# Minibinder design against bacterial 2-amino-4-hydroxy-6-hydroxymethyldihydropteridine pyrophosphokinase

Target sequence: MAKVTIALGSNLGDPLEQLAQAKEFLTSLSDISPVSSSIYQSEPIGPSEEDFFNAVITIDTVLQPNELFQALKQQEKKQGRPSRYPKWESRTIDLDIIAYDDLVLQTDTLIIPHKEYGQRLFVLLPLQEIHPGWSDPITGTPIEAIIKGAQTMRITKTELSW

Starting 75-residue minibinder: MSEELMRKMARVVEAKKEELRRKGVRLEDIDVWAEPYWSRLHGQIMVDLVVYDKNTGKENFPELSEEDMDRLLRQ

The two are predicted to dock like this:
């Protein structure tokens, strides 16, 4: 089994419902009860004007890195498929592998730890909440220092349940 | 979505089909297409390159940045 940390985010549909569905799915992949953060609300980045709701979860899975990646992509597709035809659908949930044990992996399809997590407070703050002793698997940098170097943004820990 | 991105995605799909053909995959046994999306974590548009095996019903989702697509097209 591997200890895997996954970031979740949603700002479309009912974001809390999307996070809850994803949590149920991720729990089904874990042989041990997962550890989840609070939900954080952050300002939008990119084309959206809606705030995002983010969380981090750690699971213990027998899935190998590529198998897990494919499972996450399938779940994103499932949650992002409204019944409406025709075609181009916005994703309603983002699921990203942040870390897979202490593995450092770089292939043409998968980079672990996630290349961008160290710049994103909406990942780092929930990560710190459930792993206060976190250190970057490549550099050994402790999470407090990573947070100080991350891009600033408006972000709040919520009391919302998921 | 820009016409440039759409054309690049189409070229990537054809390049992936050619790669698989060279590896012995029968193109009649697969479907390949691209699904772009905005990735907040990456801070850019990412593309899921889907390779669906008609015989097994399995899908493969290589996630590509625009830089990854550029690299693939130079091969």
């Amino acid at each position: 089994m591997a200890k895997v940390t996954i970031a979740l985010g949603s700002n479309l549909g009912d974001p809390l419902e999307q996070l809850a569905q994803a949590k149920e799915f991720l729990t089904s992949l874990s042989d041990i009860s997962p550890v989840s953060s609070s939900i954080y609300q952050s300002e939008p980045i990119g084309p959206s004007e809606e705030d995002f709701f983010n969380a981090v979860i750690t699971i213990d899975t027998v899935l190998q890195p590529n198998e897990l990646f494919q499972a996450l992509k399938q779940q994103e597709k499932k949650q992002g498929r409204p019944s409406r035809y025709p075609k181009w659908e916005s994703r309603t949930i983002d699921l990203d592998i942040i870390a897979y044990d202490d593995l450092v992996l770089q292939t043409d399809t998968l980079i672990i730890p996630h290349k961008e997590y160290g710049q994103r407070l909406f990942v780092l703050l929930p990560l710190q909440e459930i792993h206060p002793g976190w250190s970057d698997p490549i550099t050994g940098t402790p999470i407090e220092a990573i947070i100080k170097g991350a891009q600033t943004m408006r972000i709040t820990k919520t009391e919302l349940s998921w | 979505m820009s016409e440039e991105l759409m054309r690049k995605m189409a070229r990537v799909v054809e390049a992936k089909k050619e790669e698989l053909r060279r590896k012995g995959v029968r193109l009649e046994d697969i479907d390949v297409w691209a699904e772009p999306y905005w990735s907040r974590l990456h801070g850019q548009i990412m593309v899921d390159l889907v390779v669906y095996d008609k015989n097994t019903g399995k899908e493969n989702f290589p996630e590509l940045s625009e830089e990854d697509m550029d690299r693939l097209l130079r091969q």

Nothing was measured in a lab; every structure and outcome here is a computed prediction.

## Round 1: L41A/N60E/L64E

L41A/N60E/L64E was predicted to bind much more weakly than the start, and could not be placed reliably on the target. Binder loop residue L41 had rested against target D96, H114, R120 and F122, a surface alanine is probably too small to cover. On the binder's third strand, N60 had hydrogen-bonded to target Q70, while L64 only grazed target D108.

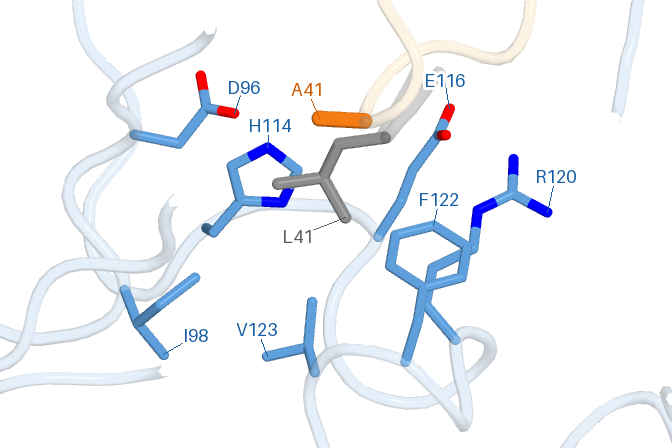
L41A near target D96, H114, R120 and F122, with the old side chain gray, the new one orange and target residues blue. Only one of the repeated predictions is pictured each time, with dashes for its possible hydrogen bonds; the discussion ignores those that don't recur across predictions.

## Round 2: P36V/H42T/E63W

P36V/H42T/E63W gave a predicted loss and an uncertain binding position. Originally, the binder's first-strand P36 lay against target W88, loop residue H42 hydrogen-bonded to target H114, and third-strand E63 formed a salt bridge with target K73. Tryptophan cannot supply that negative charge, though any of the three changes could have been responsible.

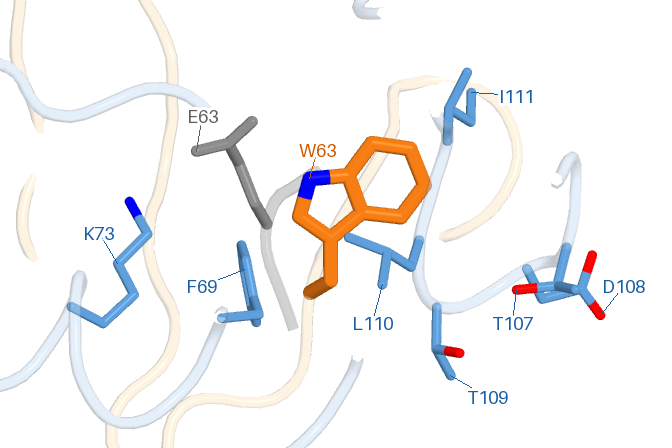
E63W beside target F69, K73 and T109.

## Round 3: L41N/H42T

With L41N/H42T, predicted binding was much weaker and no dependable complex emerged. Asparagine put a polar amide where leucine had met target F122, and threonine may have been too short to keep histidine's hold on target H114. The starting design remained the best so far.

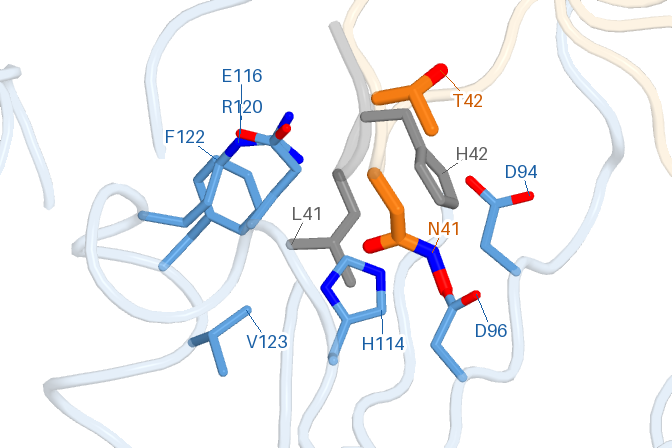
L41N/H42T near target D96, H114, R120 and F122.

## Round 4: R40F/E59L/E63I

R40F/E59L/E63I was predicted to bind more weakly. In the binder's loop, F40 kept arginine's contact with target F52 and reached I45, but lost the hydrogen bond to target N54. On the third strand, L59 and I63 gave up salt bridges to target K77 and K73, and binder Y37 and H42 also lost hydrogen bonds. New nonpolar contacts apparently did not repay the polar ones.

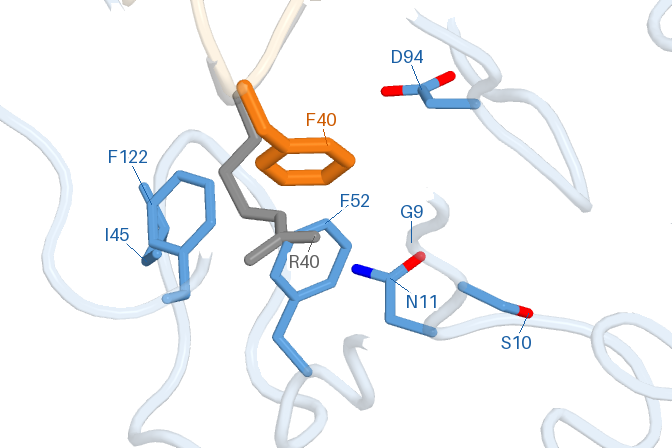
R40F among target N11, I45, F52 and D94.

## Round 5: A15L/S39K

A15L/S39K brought a predicted gain and became the best design so far. Position 15, in the binder's first helix, had no lasting target contact before or after. First-strand S39 had none either, but lysine formed salt bridges with target E76 and D96, lay against D94 and hydrogen-bonded to the L95 backbone. Reaching this acidic patch plausibly outweighed the nearby positive charge of target K73, though neither change was tried alone. Binder R40 also shifted from target N54 toward S10 and N11.

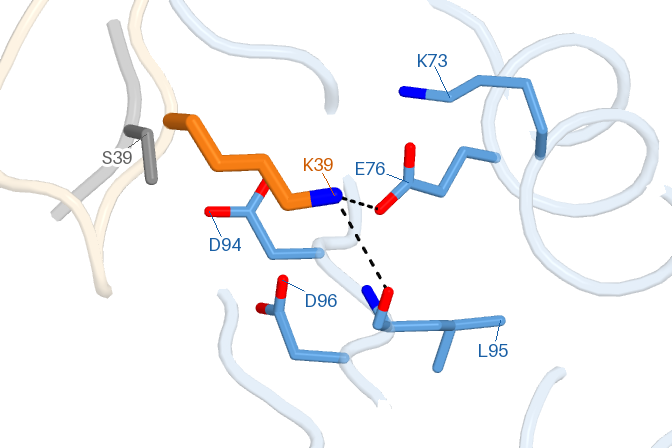
S39K with target K73, E76, D94, L95 and D96.

## Round 6: Y37L/R40F/F61L

Against the round 5 design, Y37L/R40F/F61L was a predicted loss. The binder's first-strand L37 still touched target R91 but lacked tyrosine's hydrogen bond to K73. F40 packed widely yet gave up arginine's salt bridge to target D94. On the third strand, F61 had lain across the target helix at Q70, K73, Q74 and K77; leucine merely brushed target F69, suggesting that this surface suits a broad ring.

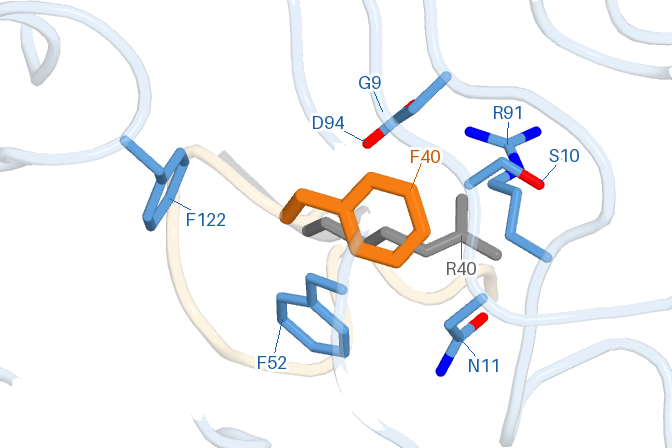
R40F near target N11, F52, D94 and F122.

## Round 7: K39R/D48Q/E63A

K39R/D48Q/E63A was predicted to bind far more weakly, with its placement unresolved. The binder's second-strand D48 had paired with target K73 and R91, and E63 with K73, so two complementary charges went at once. Arginine preserved the charge at binder position 39, but whether its bulkier tip fitted was unclear.

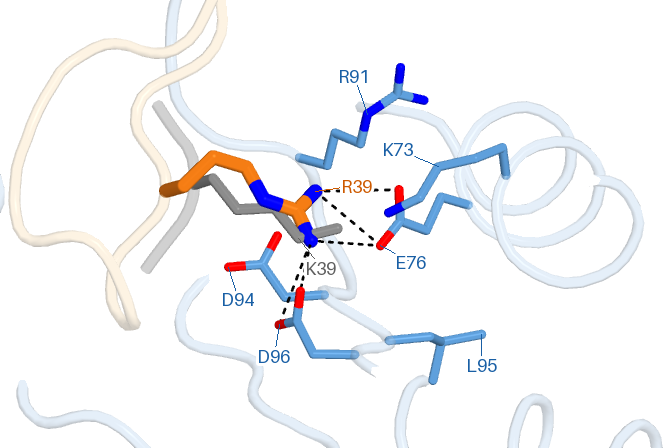
K39R near target K73, E76, D94 and D96.

## Round 8: L41H/N60S/E63Q

A large predicted loss followed L41H/N60S/E63Q. Binder H41 hydrogen-bonded to target D96 and moved toward A7 and L8, abandoning leucine's contacts with target H114, E116, R120 and V123. The new bond seemed a poor exchange for that packing. Neutral Q63 also lost the salt bridge to target K73, while S60, like asparagine, only skimmed target Q70.

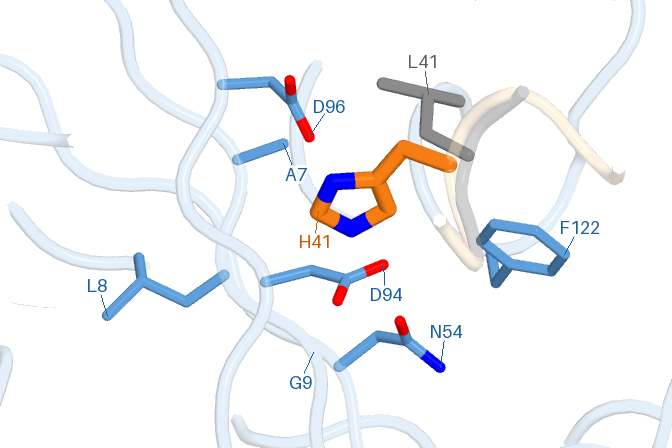
L41H among target A7, L8, D96 and F122.

## Round 9: L41Y/H42R/F61G

L41Y/H42R/F61G had much weaker predicted binding. Binder Y41 hydrogen-bonded to the target backbone at L8 and G9 but left H114. R42 exchanged histidine's bond to target H114 for a salt bridge with E116. G61 made a backbone hydrogen bond to target Q70 but had no side chain to cover the helix. The new polar links probably could not replace the lost packing.

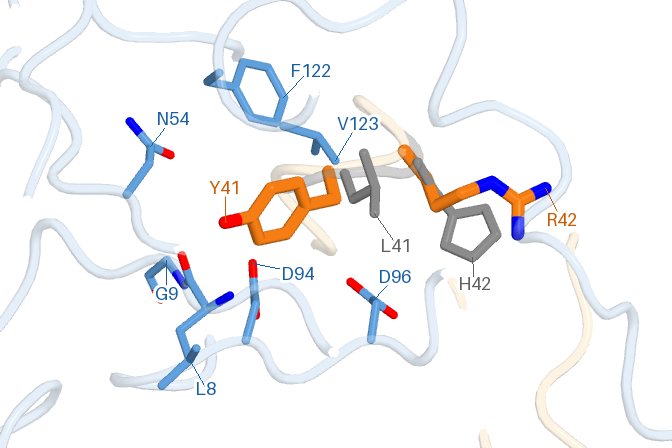
L41Y/H42R with target L8, G9, F122 and V123.

## Round 10: L41A/D48N/E63N

For L41A/D48N/E63N, the predicted loss was large and the binding arrangement uncertain. Alanine removed most of the side chain that had reached target F122 and V123. The two asparagines could still make hydrogen bonds, but could not reproduce the binder's salt bridges to target K73 and R91.

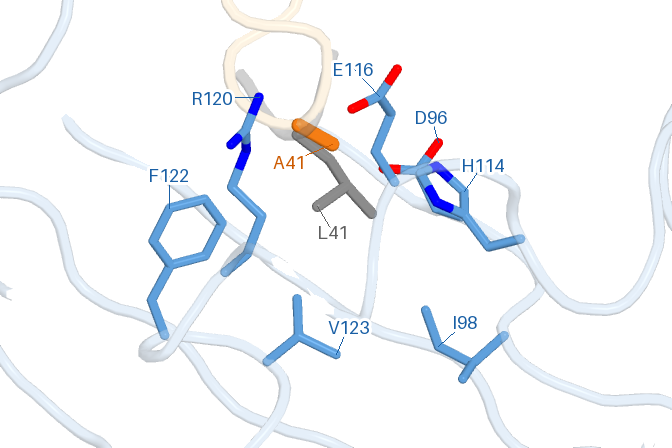
L41A near target H114, R120, F122 and V123.

## Round 11: E35D/Y37Q/E67P

E35D/Y37Q/E67P was predicted to bind much more weakly. The binder's first-strand D35 kept salt bridges to target K77 and R91 and added R81, while Q37 hydrogen-bonded to target R91 instead of K73. P67 removed a salt bridge to target K115 and may have distorted the binder's second helix, since proline lacks a backbone NH. The contacts alone did not explain so large a drop.

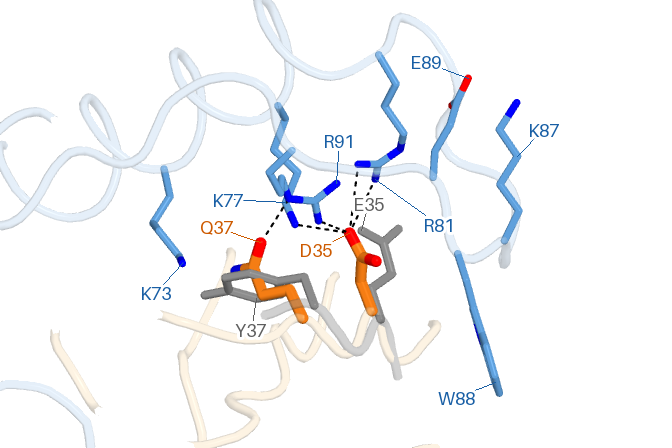
E35D/Y37Q near target K73, K77, R81 and R91.

## Round 12: E35D/R40L/N60T

The outcome of E35D/R40L/N60T was a predicted loss. Binder D35 again added target R81, and T60 gained a backbone hydrogen bond to target Q70. L40 nestled against target I45, F52 and F122, but its side chain could not hydrogen-bond, as arginine's had to target N11. That may have mattered, as may binder F61 slipping off target K73 and K77.

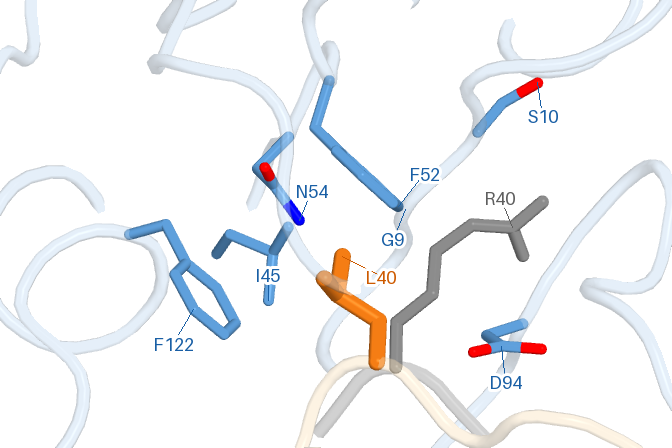
L40 from R40L beside target I45, F52, D94 and F122.

## Round 13: W38T/K39Q/R40N

Predicted binding fell sharply with W38T/K39Q/R40N, and no reliable placement was found. The binder's first-strand W38 had covered target loop residues G46, P47 and S90, which threonine is probably too small to do. Q39 and N40 also removed both positive charges that had paired with target E76, D94 and D96.

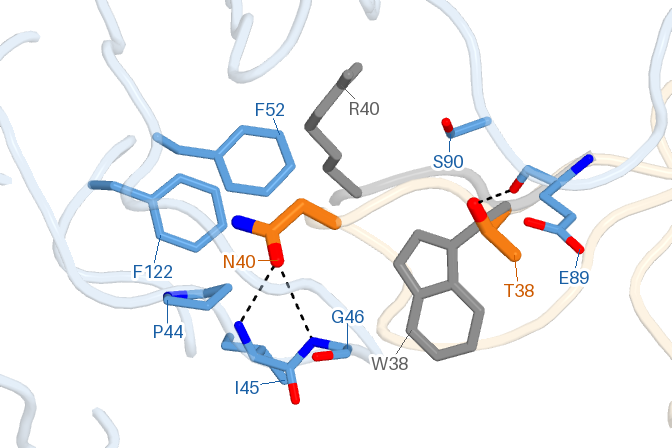
R40N/W38T near target I45, G46, F52 and S90.

## Round 14: E63R/E67P

E63R/E67P produced a large predicted loss. Binder R63 found a salt bridge with target E76, but put a positive side chain against target K73, glutamate's former partner. P67 again lost the link to target K115, and binder Y37 lost its bond to K73. Either the charge reversal or the helix proline could have been costly.

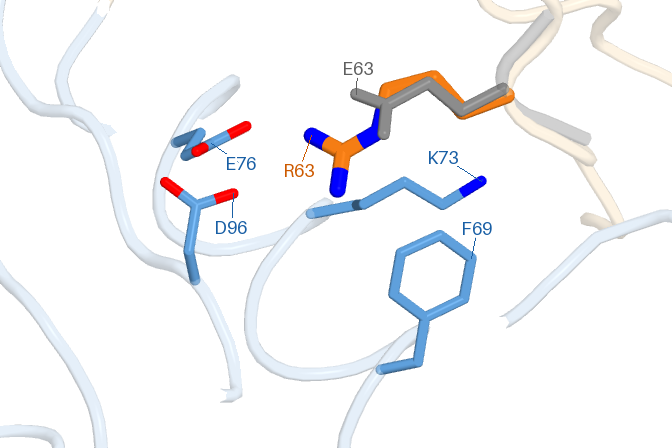
E63R with target F69, K73, E76 and D96.

## Round 15: E35G/P36N/K39E

E35G/P36N/K39E was predicted to bind far more weakly and had no trustworthy position on the target. Binder E39 would be expected to repel target E76 and D96, which lysine had paired with. G35 could not keep the salt bridges to target K77 and R91, and N36 replaced the proline ring that had met target W88. The round 5 design still stood.

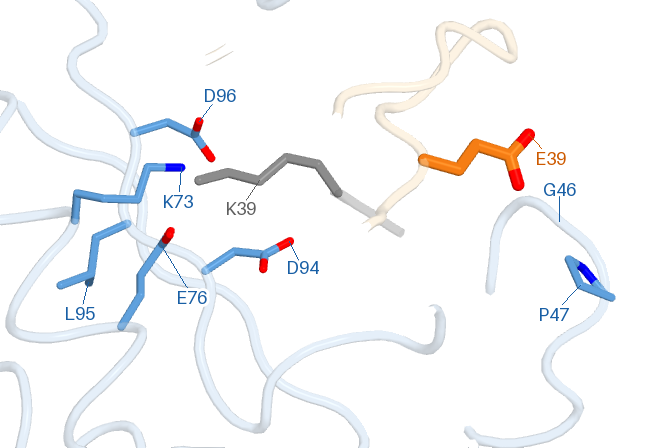
K39E near target E76, D94 and D96, with the variant laid onto the earlier design's pose.

## Round 16: Y37K/R40Q/P62I

Y37K/R40Q/P62I was predicted to bind much more tightly and became the best design so far. Binder K37 traded tyrosine's bond to target K73 for a salt bridge with E76, despite lying near the positive K73 and R91. Q40 gave up arginine's salt bridge to target D94 but hydrogen-bonded to S42 and N54 while packing against F52 and F122. Glutamine may suit this mixed pocket by being polar and longer than asparagine. Third-strand I62 touched target T109, as proline had. Binder W38 also reached target I45, and E59 regained target K77. No single change could be credited.

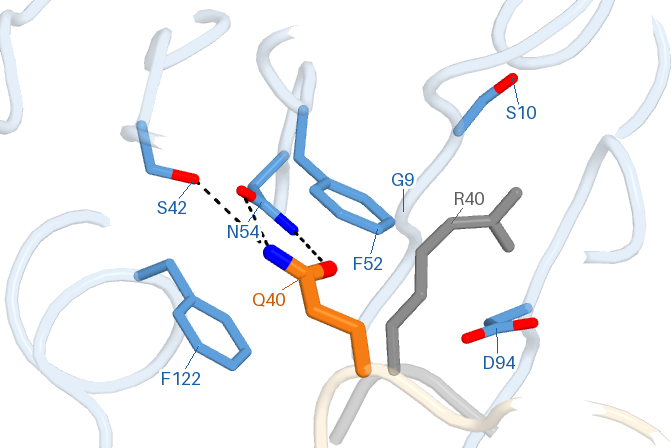
R40Q with target S42, F52, N54 and F122.

## Round 17: M9A/K39S/H42R

Relative to the round 16 design, M9A/K39S/H42R was a predicted loss. Position 9, in the binder's first helix, made no lasting target contact with either residue. S39 lost the salt bridges to target E76 and D96, and R42 touched target H114 without histidine's hydrogen bond. This was consistent with round 5 in favoring lysine at 39, without isolating its effect.

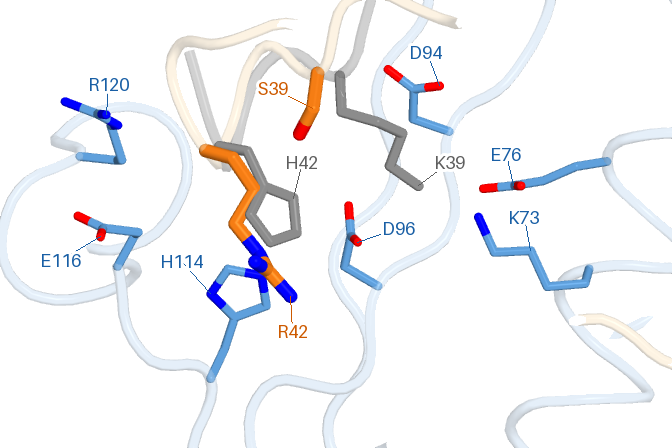
H42R/K39S near target E76, D96, H114 and R120.

## The best design and what the target wants

The round 16 design was best overall. It carried A15L/Y37K/S39K/R40Q/P62I, had a confidently modelled interface and was predicted to bind much more tightly than the start.

Final sequence: MSEELMRKMARVVELKKEELRRKGVRLEDIDVWAEPKWKQLHGQIMVDLVVYDKNTGKENFIELSEEDMDRLLRQ

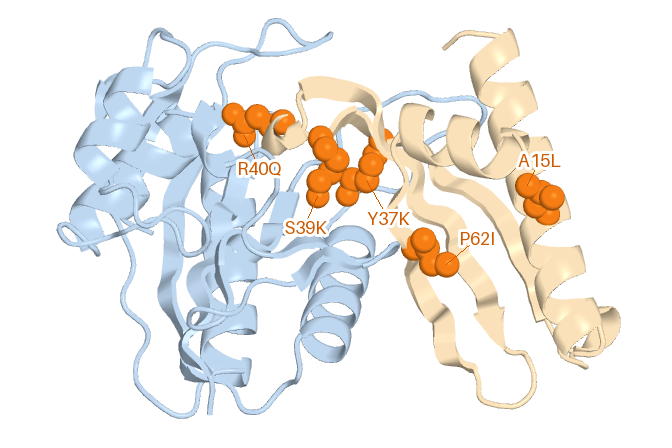
The whole final complex, with the target pale blue, the binder pale orange and side chains that differ from the start as orange spheres.

Changes always came in groups, so these preferences are inferred. The predictions favored an interface carried by binder positions 35–42 and 59–63, supported by D48. They favored leucine at 41 against target H114, R120, F122 and V123, histidine at 42 bonding to H114, and glutamine at 40 reaching target S42 and N54. Broad aromatic side chains suited binder position 38, over the target's I45–P47 loop, and 61, along its Q70–K77 helix. For charge, they favored lysines at binder 37 and 39 facing the target's E76/D96 patch, and acids at binder 35, 48, 59 and 63 facing target K73, K77 and R91.

The predictions argued against replacing binder L41, since every variant that did so showed a large predicted loss. They also disfavored designs with purely nonpolar side chains at 40, smaller ones at 38 or 61, no lysine at 39, no acid at 48 or 63, or proline in the helix at 67.